Student: The target is the carrier domain of enniatin synthetase from Fusarium oxysporum: APRTEVEKMLCEEFAAGLGVPVGITDNFFDLGGHSLMATKLAVRIGRRLDTAITVKDIFDYPVLFQLAKKLESSH

The starting antibody Fv is: VH: QVQLVQSGAEVKKPGASVKVSCKAFGYTFILGEIHWVRQAPGQGLEWVGWIFPYNGVTRYAQKFQGRVTMTRDTSISTAYMELSRLRSDDTAVYYCARYEFTPEETEISWGQGTMVTVSS VL: DIQMTQSPSSVSASVGDRVTIACQASQYIDDYLNWYQQRPGKAPQLLIYAADSLQSGVPSRFSGSGSGTDFTLTINSLQPEDFATYYCQQLRSSRFTFGGGTKLEIK

This is the structural model for those sequences.
């Protein structure tokens, strides 16, 4: 279950983008993620957090709680 | 400008393997994927799979799972597709294509194609 | 995998005609759809991405529409160079399946 506001937001955005339920321990690639989807998610997440996030970030941290930790340390 | 140059035509016997290379020239692209698409004579396009050169992550079409392996060598900007246990219906032109997605646009660059003929 | 069904499989038309080609996905793909043109002996070329966005350098007589599962490619006022085979491709799932193609032939 999501434990922070960033984790909650990521689960919401990834679920919307991937079209399946998403938890904080899920891996973007295992759920069917790919670069076009990552590009669209990075834009939506960047707008929501008012910060720069890249496709590289998603690919480097494909497990959601790890991506959240990365974004929280930058935010 | 991205340019993709593929290895030359191959003639193989059933049961063999083939490895096709795709060398990229031009800009180094962090967010691109290399896709492999084949087309049997007189037939439509068939997606085989992709590899993301940055981290080596791959995805294959279900019908090729277990027979195809996609790799890359980033030091020479080259992607590879290896198809094993060849059969006559694998005869096709095999294209590599670089798919590049940005928030503003999509760009796709195609290799020239590699004819693979599988015959006894 | 998501199945992409194109119709018709072929169409005969004259220069100046308007042609519409359909593509249907077996499940919801939003606007994750590309259209390609392939001339004989050549690699495919991207015409339209994101269902309705015209690729740079593609003539404005080409247009795309649709979202969800039903998509169309329209060519207004056909030119001689437009006689080719057209493919759709979904990019929603990580397995980027193509439609079966539509061959546009001169009448």
């Amino acid at each position: 279950a999501p434990r922070t506001e960033v984790e909650k937001m990521l689960c919401e955005e990834f679920a919307a983008g991937l079209g399946v339920p998403v938890g904080i321990t899920d891996n973007f690639f295992d759920l069917g993620g790919h670069s076009l989807m990552a590009t669209k998610l990075a834009v939506r997440i960047g707008r929501r957090l008012d910060t720069a996030i890249t496709v590289k970030d998603i690919f480097d941290y494909p497990v959601l709680f790890q991506l959240a930790k990365k974004l929280e340390s930058s935010h | 400008q991205v340019q993709l140059v593929q290895s030359g035509a191959e003639v193989k016997k059933p049961g063999a393997s083939v490895k096709v290379s795709c060398k990229a020239f031009g800009y180094t692209f962090i967010l691109g994927e290399i896709h492999w698409v084949r087309q049997a004579p007189g037939q439509g396009l068939e997606w085989v799979g992709w590899i993301f050169p940055y981290n080596g992550v791959t995805r294959y079409a279900q019908k090729f799972q277990g027979r195809v392996t996609m790799t890359r060598d980033t030091s020479i900007s080259t992607a590879y597709m290896e198809l094993s246990r060849l059969r006559s219906d694998d005869t096709a032109v095999y294209y590599c294509a670089r798919y590049e997605f940005t928030p503003e646009e999509t760009e796709i660059s195609w290799g020239q194609g590699t004819m693979v003929t599988v015959s006894s | 995998d998501i199945q992409m069904t194109q119709s018709p499989s072929s169409v005969s038309a004259s220069v100046g005609d308007r042609v519409t080609i359909a593509c249907q996905a077996s499940q919801y793909i939003d606007d994750y759809l590309n259209w390609y043109q392939q001339r004989p002996g050549k690699a495919p070329q991207l015409l339209i991405y994101a269902a309705d966005s015209l690729q740079s350098g593609v003539p404005s007589r080409f247009s795309g529409s649709g979202s969800g599962t039903d998509f169309t490619l329209t060519i207004n006022s056909l030119q001689p160079e437009d006689f080719a085979t057209y493919y759709c491709q979904q990019l929603r799932s990580s397995r980027f399946t193509f439609g079966g193609g539509t061959k546009l032939e001169i009448k």

Tutor: All structures and binding effects here are computed predictions, not experimental measurements.

Student: Tell me whether H:F101M with L:S94R affects binding, where H: and L: mark the binder's heavy and light chains, each numbered sequentially.

Tutor: It seems to: predicted binding weakens sharply. H:Phe101 in CDR-H3 rests against the target's Ser35 and Leu36, while L:Ser94 in CDR-L3 only grazes Gly32 and His34; unprefixed residues are always the target's. The variant cannot be placed reliably, so its contacts are unknown. The starting design remains the template, the best so far.

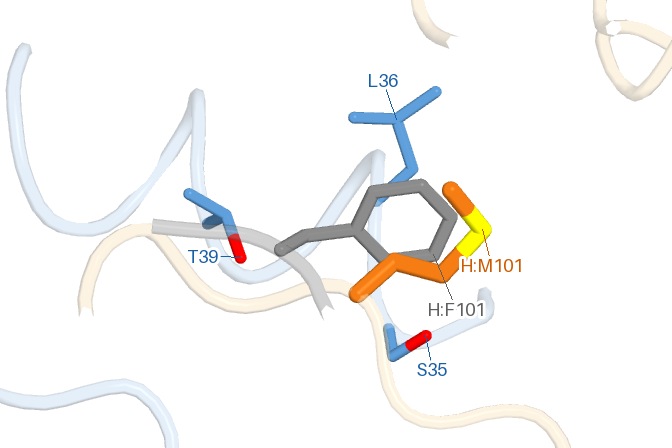
H:F101M near Ser35, Leu36 and Thr39, with the old side chain gray, the new one orange and target residues blue. Each close-up shows one of several predicted models, with close polar atoms joined by dashes; some don't hold up in repeat predictions, and the text doesn't count them.

Student: Would H:L31R with H:F101M make the binder better?

Tutor: Probably not; it looks worse. Neither residue at H:31 in CDR-H1 touches the target steadily. H:Met101 keeps the packing and adds backbone hydrogen bonds to Ser35 and Thr39. Despite other gains, H:Trp50 loses His34, H:Pro103 loses Val43 and H:Tyr54 loses its hydrogen bond to Asp60, suggesting a shifted, poorer fit.

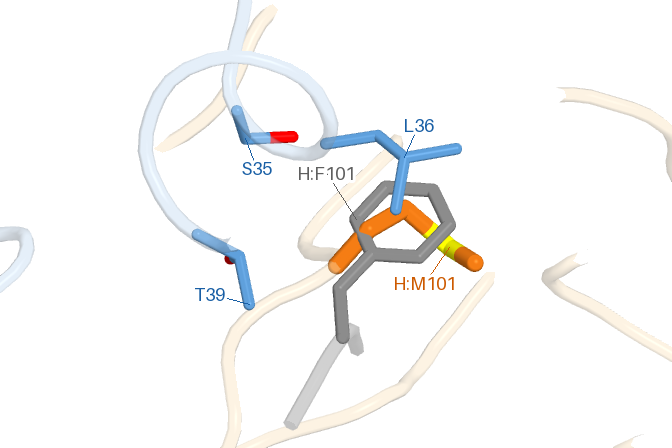
H:F101M beside Ser35, Leu36 and Thr39.

Student: Does the L:S93Y, L:S94R variant weaken or strengthen the association?

Tutor: Weakens it, in the prediction. Both CDR-L3 serines lie at the fringe of His34. Two bulky replacements may crowd that target loop, though there is no dependable pose to confirm it.

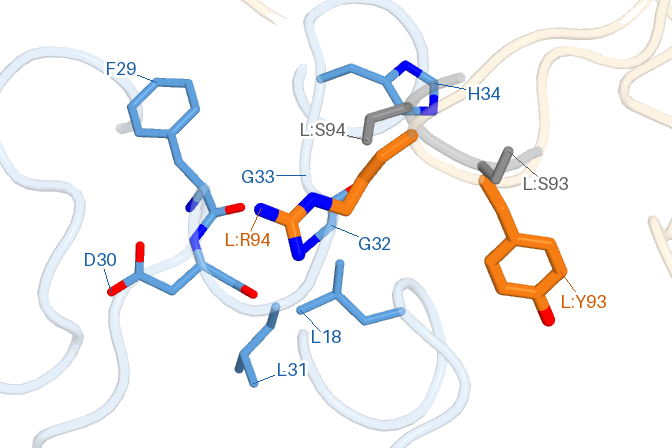
L:S93Y and L:S94R laid onto the template's pose, near Leu18 and Phe29 through His34.

Student: Does binding get worse or better with H:E33Q and H:F101V?

Tutor: Much worse is the prediction, and the variant's placement is uncertain. H:Glu33 in CDR-H1 hydrogen-bonds to both the backbone and side chain of Ser35. Glutamine removes the charge from that acceptor, and valine has less reach than phenylalanine; either could be responsible.

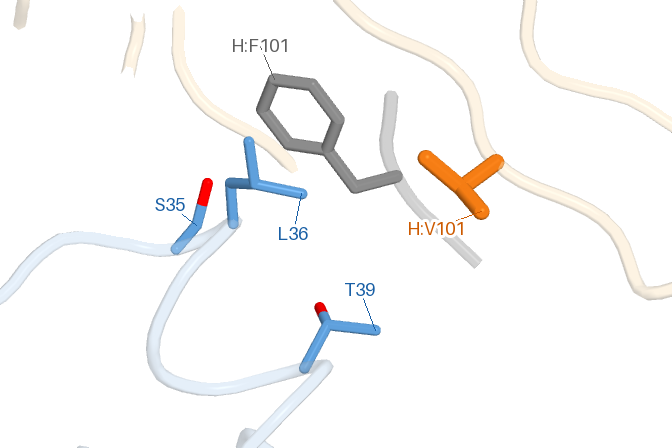
H:F101V laid onto the template's pose, near Ser35, Leu36 and Thr39.

Student: Tell me whether H:G32A with L:Y32W affects binding.

Tutor: It seems to: modelled binding improves greatly. L:Tyr32 in CDR-L1 lies against Leu36 and Lys40, and the larger tryptophan also reaches His34 and Met37. That broader cover plausibly outweighs the lost salt bridge between L:Asp31 and Lys40. Neither residue at H:32 makes steady contact, but alanine might stiffen CDR-H1, so the credit belongs to the pair. Both enter the template.

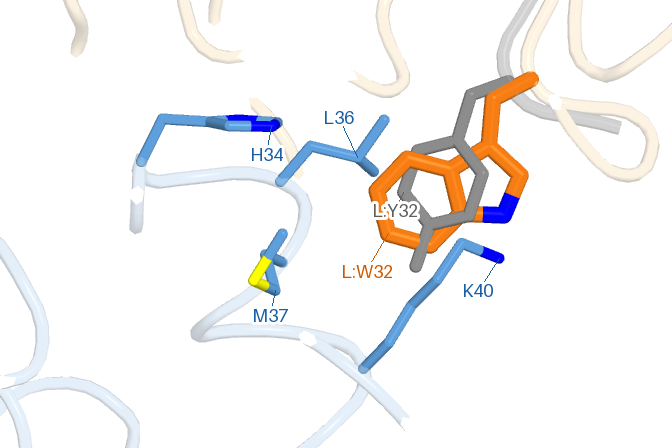
L:Y32W with His34, Leu36, Met37 and Lys40.

Student: Would H:E33K with H:P103R make the binder better?

Tutor: Probably not; it looks far worse, with no trustworthy pose. Lysine cannot accept hydrogen bonds from Ser35 as glutamate does. Arginine, meanwhile, puts a long, charged chain where compact H:Pro103 in CDR-H3 meets Thr39 and Val43 on a target helix.

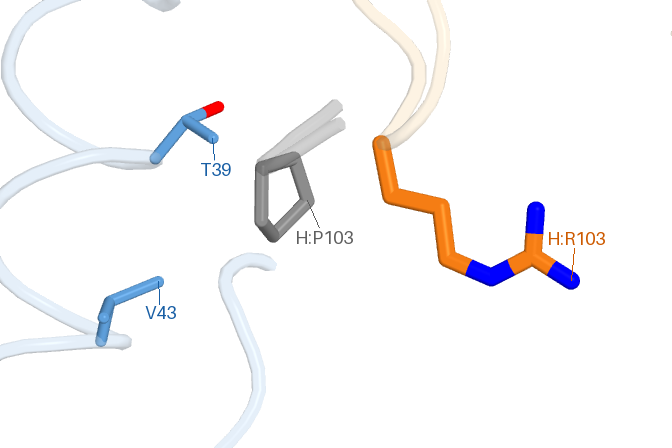
H:P103R laid onto the template's pose, near Thr39 and Val43.

Student: Does H:F101M with L:R92S weaken or strengthen the association?

Tutor: It is predicted to weaken it greatly. L:Arg92 in CDR-L3 hydrogen-bonds to the backbone of Gly17 and, through its own backbone, to His34. Serine is probably too short to reach Gly17, but the variant has no reliable placement, and the H:Phe101 ring is gone too.

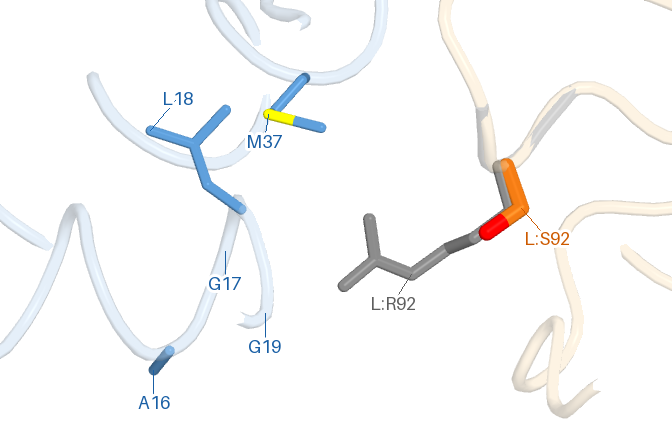
L:R92S laid onto the template's pose, near Ala16 through Gly19 and Met37.

Student: Can you tell me whether binding gets worse or better with H:Y54V and H:P103R?

Tutor: Far worse, as computed. H:Tyr54 in CDR-H2 lies against Lys56, Phe59 and Asp60 and hydrogen-bonds to Asp60; the short valine holds none of them. H:Arg103 keeps Val43 but loses Thr39. Both substitutions reduce contact with the target's helices.

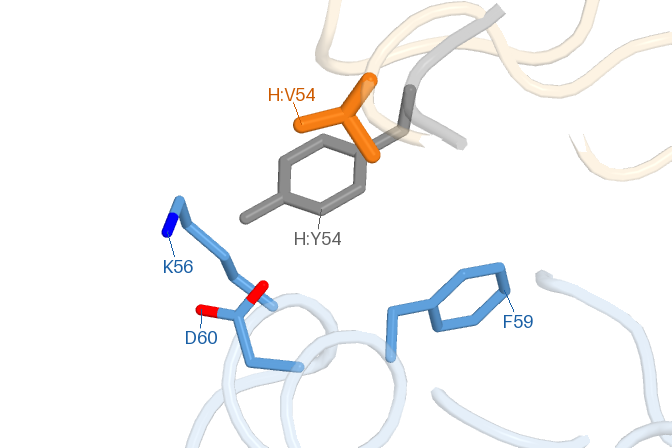
H:Y54V with Lys56, Phe59 and Asp60.

Student: Tell me whether H:F52I with H:N55I affects binding.

Tutor: It seems to: predicted binding improves by a wide margin. In CDR-H2, H:Phe52 meets only Phe59, and polar H:Asn55 just brushes Phe29 and Phe59. Each isoleucine sits against both rings, so branched aliphatic chains appear to suit this hydrophobic patch. H:Phe101 also gains Thr39, and L:Ser94 settles against His34. Both substitutions join the template.

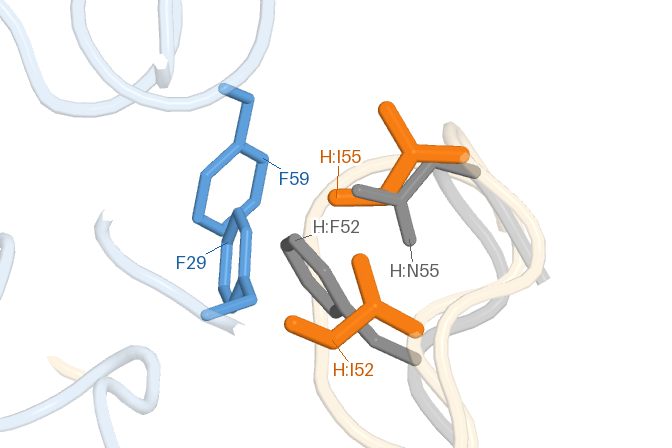
H:F52I and H:N55I with Phe29 and Phe59.

Student: Would H:E33R with L:S94F make the binder better?

Tutor: Probably not; it looks much worse. Arginine replaces the acceptor facing Ser35 with a positively charged donor, and phenylalanine adds bulk beside His34. Without a credible pose, I can only suspect that the Ser35 hydrogen bonds are lost.

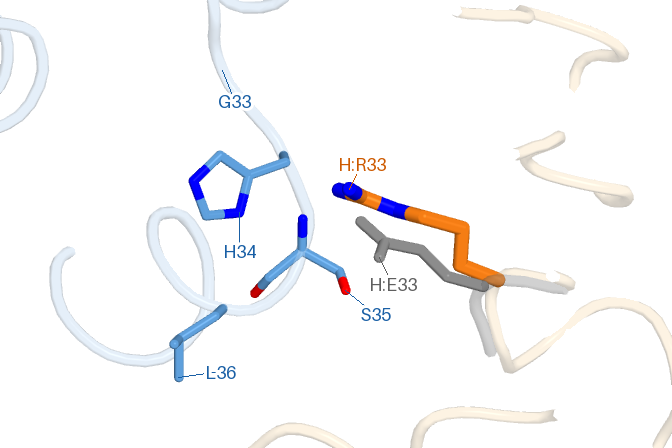
H:E33R laid onto the template's pose, near Gly33, His34, Ser35 and Leu36.

Student: Does H:V57I with H:F101K weaken or strengthen the association?

Tutor: Weakens it severely, in the model. H:Ile57 in CDR-H2 touches Phe29 just as valine does. H:Lys101 retains Thr39 but gives up Ser35 and Leu36. H:Pro103 also loses Thr39, L:Leu91 loses Leu36, and L:Arg92 loses its bond to His34. The ring may therefore help seat both chains against this helix.

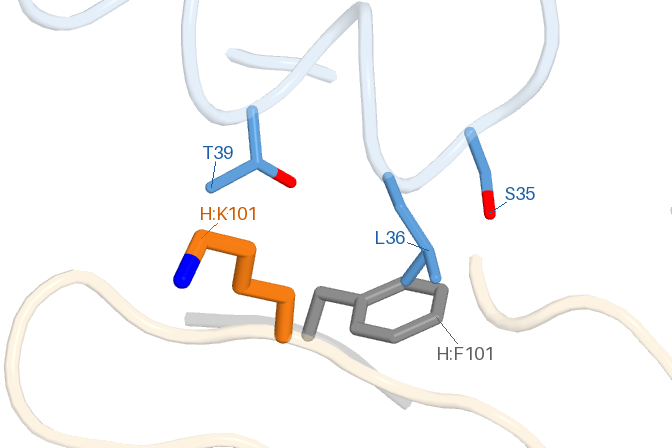
H:F101K with Ser35, Leu36 and Thr39.

Student: Does binding get worse or better with H:V57I and L:S94N?

Tutor: Most likely neither; predicted binding is about the same, so the template stays. H:Ile57 keeps Phe29, and L:Asn94 keeps His34 while adding Gly32. Since H:V57I is tolerated here, H:F101K is the likelier cause of the previous step's loss.

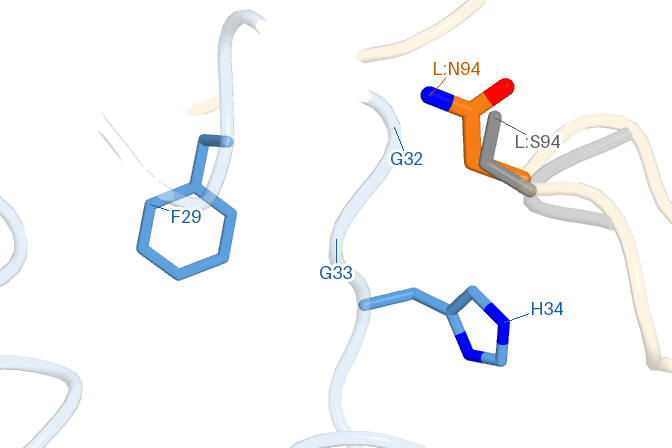
L:S94N with Phe29, Gly32, Gly33 and His34.

Student: Tell me whether L:S93A with L:S94K affects binding.

Tutor: It doesn't appear to, in the prediction. L:Ala93 makes a backbone hydrogen bond to His34, which serine only skims, and L:Lys94 trades His34 for Gly32. H:Arg59 gains contact with Gly32 and a bond to the Gly33 backbone. These extra contacts bring no clear benefit, and neither substitution is kept.

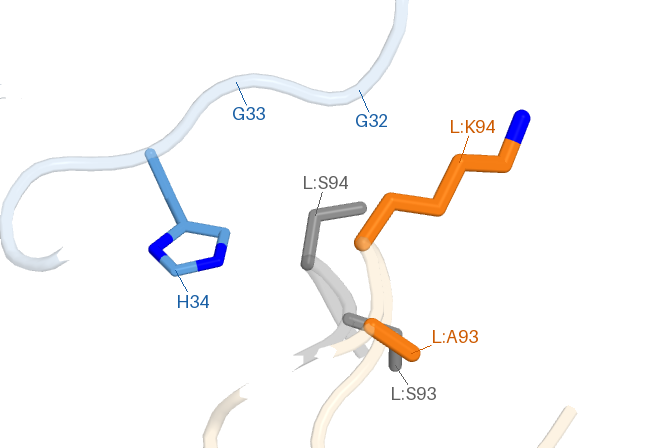
L:S93A and L:S94K with Gly32, Gly33 and His34.

Student: Would H:F101N with L:R92Q make the binder better?

Tutor: Probably not; it looks far worse. The small, polar H:Asn101 keeps Leu36 but loses Ser35 and Thr39. L:Gln92 makes neither of arginine's hydrogen bonds and only brushes Gly17, His34 and Met37. Both losses may contribute.

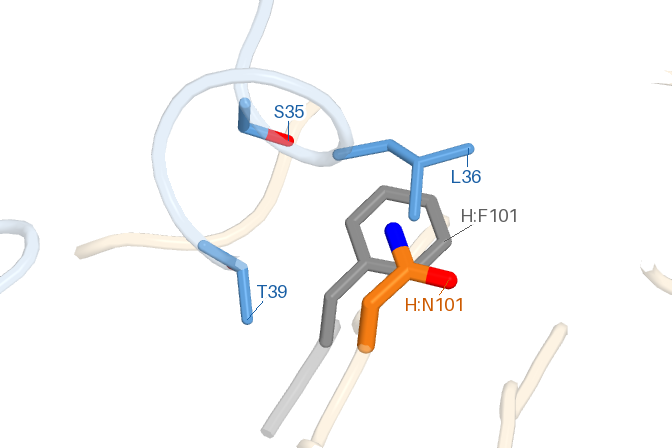
H:F101N with Ser35, Leu36 and Thr39.

Student: Does H:I52W with H:F101K weaken or strengthen the association?

Tutor: It is expected to weaken it greatly, and no convincing pose emerges. Tryptophan may be too large where H:Ile52 meets Phe29 and Phe59, but H:F101K is already suspect, so this step says little about tryptophan alone.

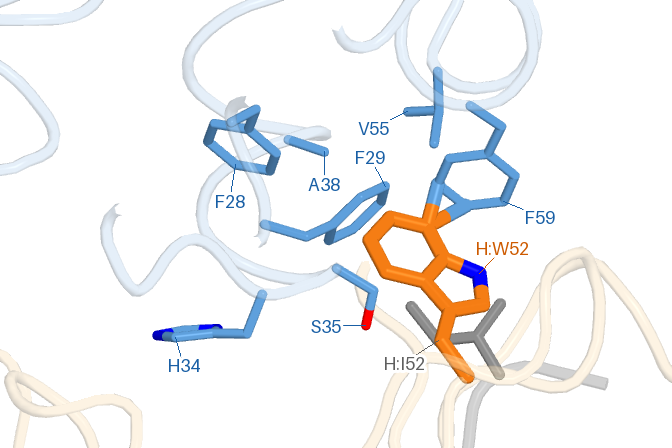
H:I52W amid target residues including Phe29, His34, Val55 and Phe59.

Student: Can you tell me whether binding gets worse or better with H:I55T and L:W32Y?

Tutor: Worse, by the prediction. H:Thr55 still touches Phe29 and Phe59, though threonine is less hydrophobic. Returning to L:Tyr32 gives up His34 and Met37, and L:Ser94 loses His34. This fits a benefit from tryptophan without isolating it.

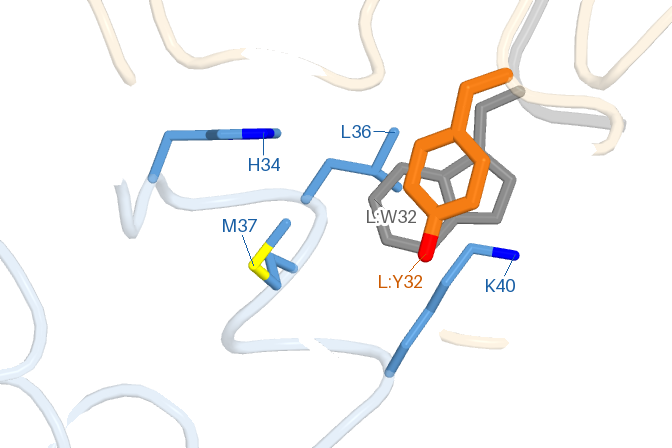
L:W32Y with His34, Leu36, Met37 and Lys40.

Student: Would H:Y54D with H:P103L make the binder better?

Tutor: Probably not; it looks much worse. H:Asp54 forms a salt bridge with Lys56, but loses tyrosine's packing and sits near the negative Asp60, which probably repels it. H:Leu103 keeps only Val43, and H:Phe101 loses Thr39 as well.

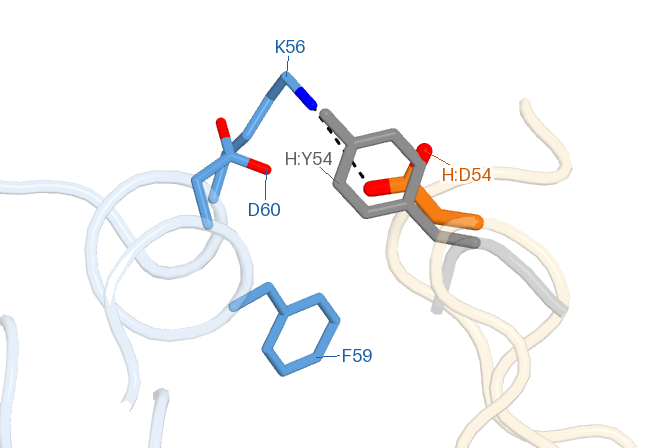
H:Y54D with Lys56, Phe59 and Asp60.

Student: Which design is best overall?

Tutor: The template carrying H:G32A, H:F52I, H:N55I and L:Y32W. It is predicted to bind far better than the start, with a confidently modelled interface. Its sequence is: VH: QVQLVQSGAEVKKPGASVKVSCKAFGYTFILAEIHWVRQAPGQGLEWVGWIIPYIGVTRYAQKFQGRVTMTRDTSISTAYMELSRLRSDDTAVYYCARYEFTPEETEISWGQGTMVTVSS VL: DIQMTQSPSSVSASVGDRVTIACQASQYIDDWLNWYQQRPGKAPQLLIYAADSLQSGVPSRFSGSGSGTDFTLTINSLQPEDFATYYCQQLRSSRFTFGGGTKLEIK

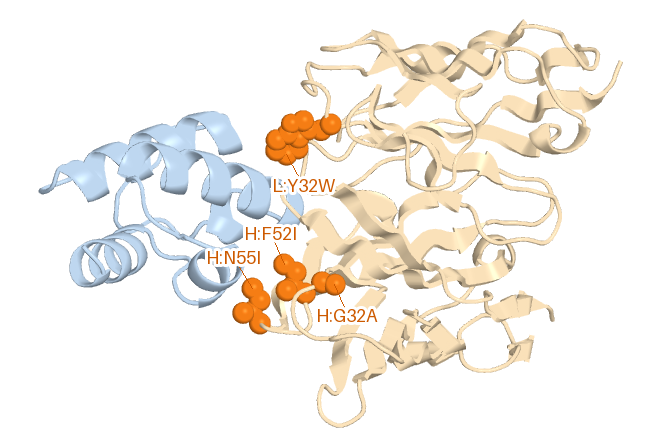
The final complex, with the target pale blue, the binder pale orange and side chains that differ from the start as orange spheres.

Student: What does this target want from a binder?

Tutor: The predictions favor close hydrophobic packing on two patches. Phe29 and Phe59 suit isoleucines at H:52 and H:55, with valine or isoleucine at H:57. The stretch from His34 to Val43 suits a broad tryptophan at L:32, phenylalanine at H:101 and compact proline at H:103, supported by H:Trp50, L:Leu91 and L:Phe96. Alanine at H:32 accompanies the tryptophan, though contacts reveal no role for it.

They also favor keeping the polar anchors: the H:Glu33 carboxylate for Ser35, the H:Tyr54 ring and hydroxyl for Lys56 and Asp60, and the long L:Arg92 for the Gly17 backbone.

Every variant replacing H:Glu33, H:Tyr54, H:Phe101, H:Pro103 or L:Arg92 fares worse, so the predictions argue against reversing charge at H:33, putting an acid beside Asp60 or giving up the ring at H:101. L:93 tolerates alanine and L:94 asparagine or lysine, without gain, whereas variants with an aromatic or arginine there do worse. Because the substitutions come in pairs, each single-position preference remains an inference.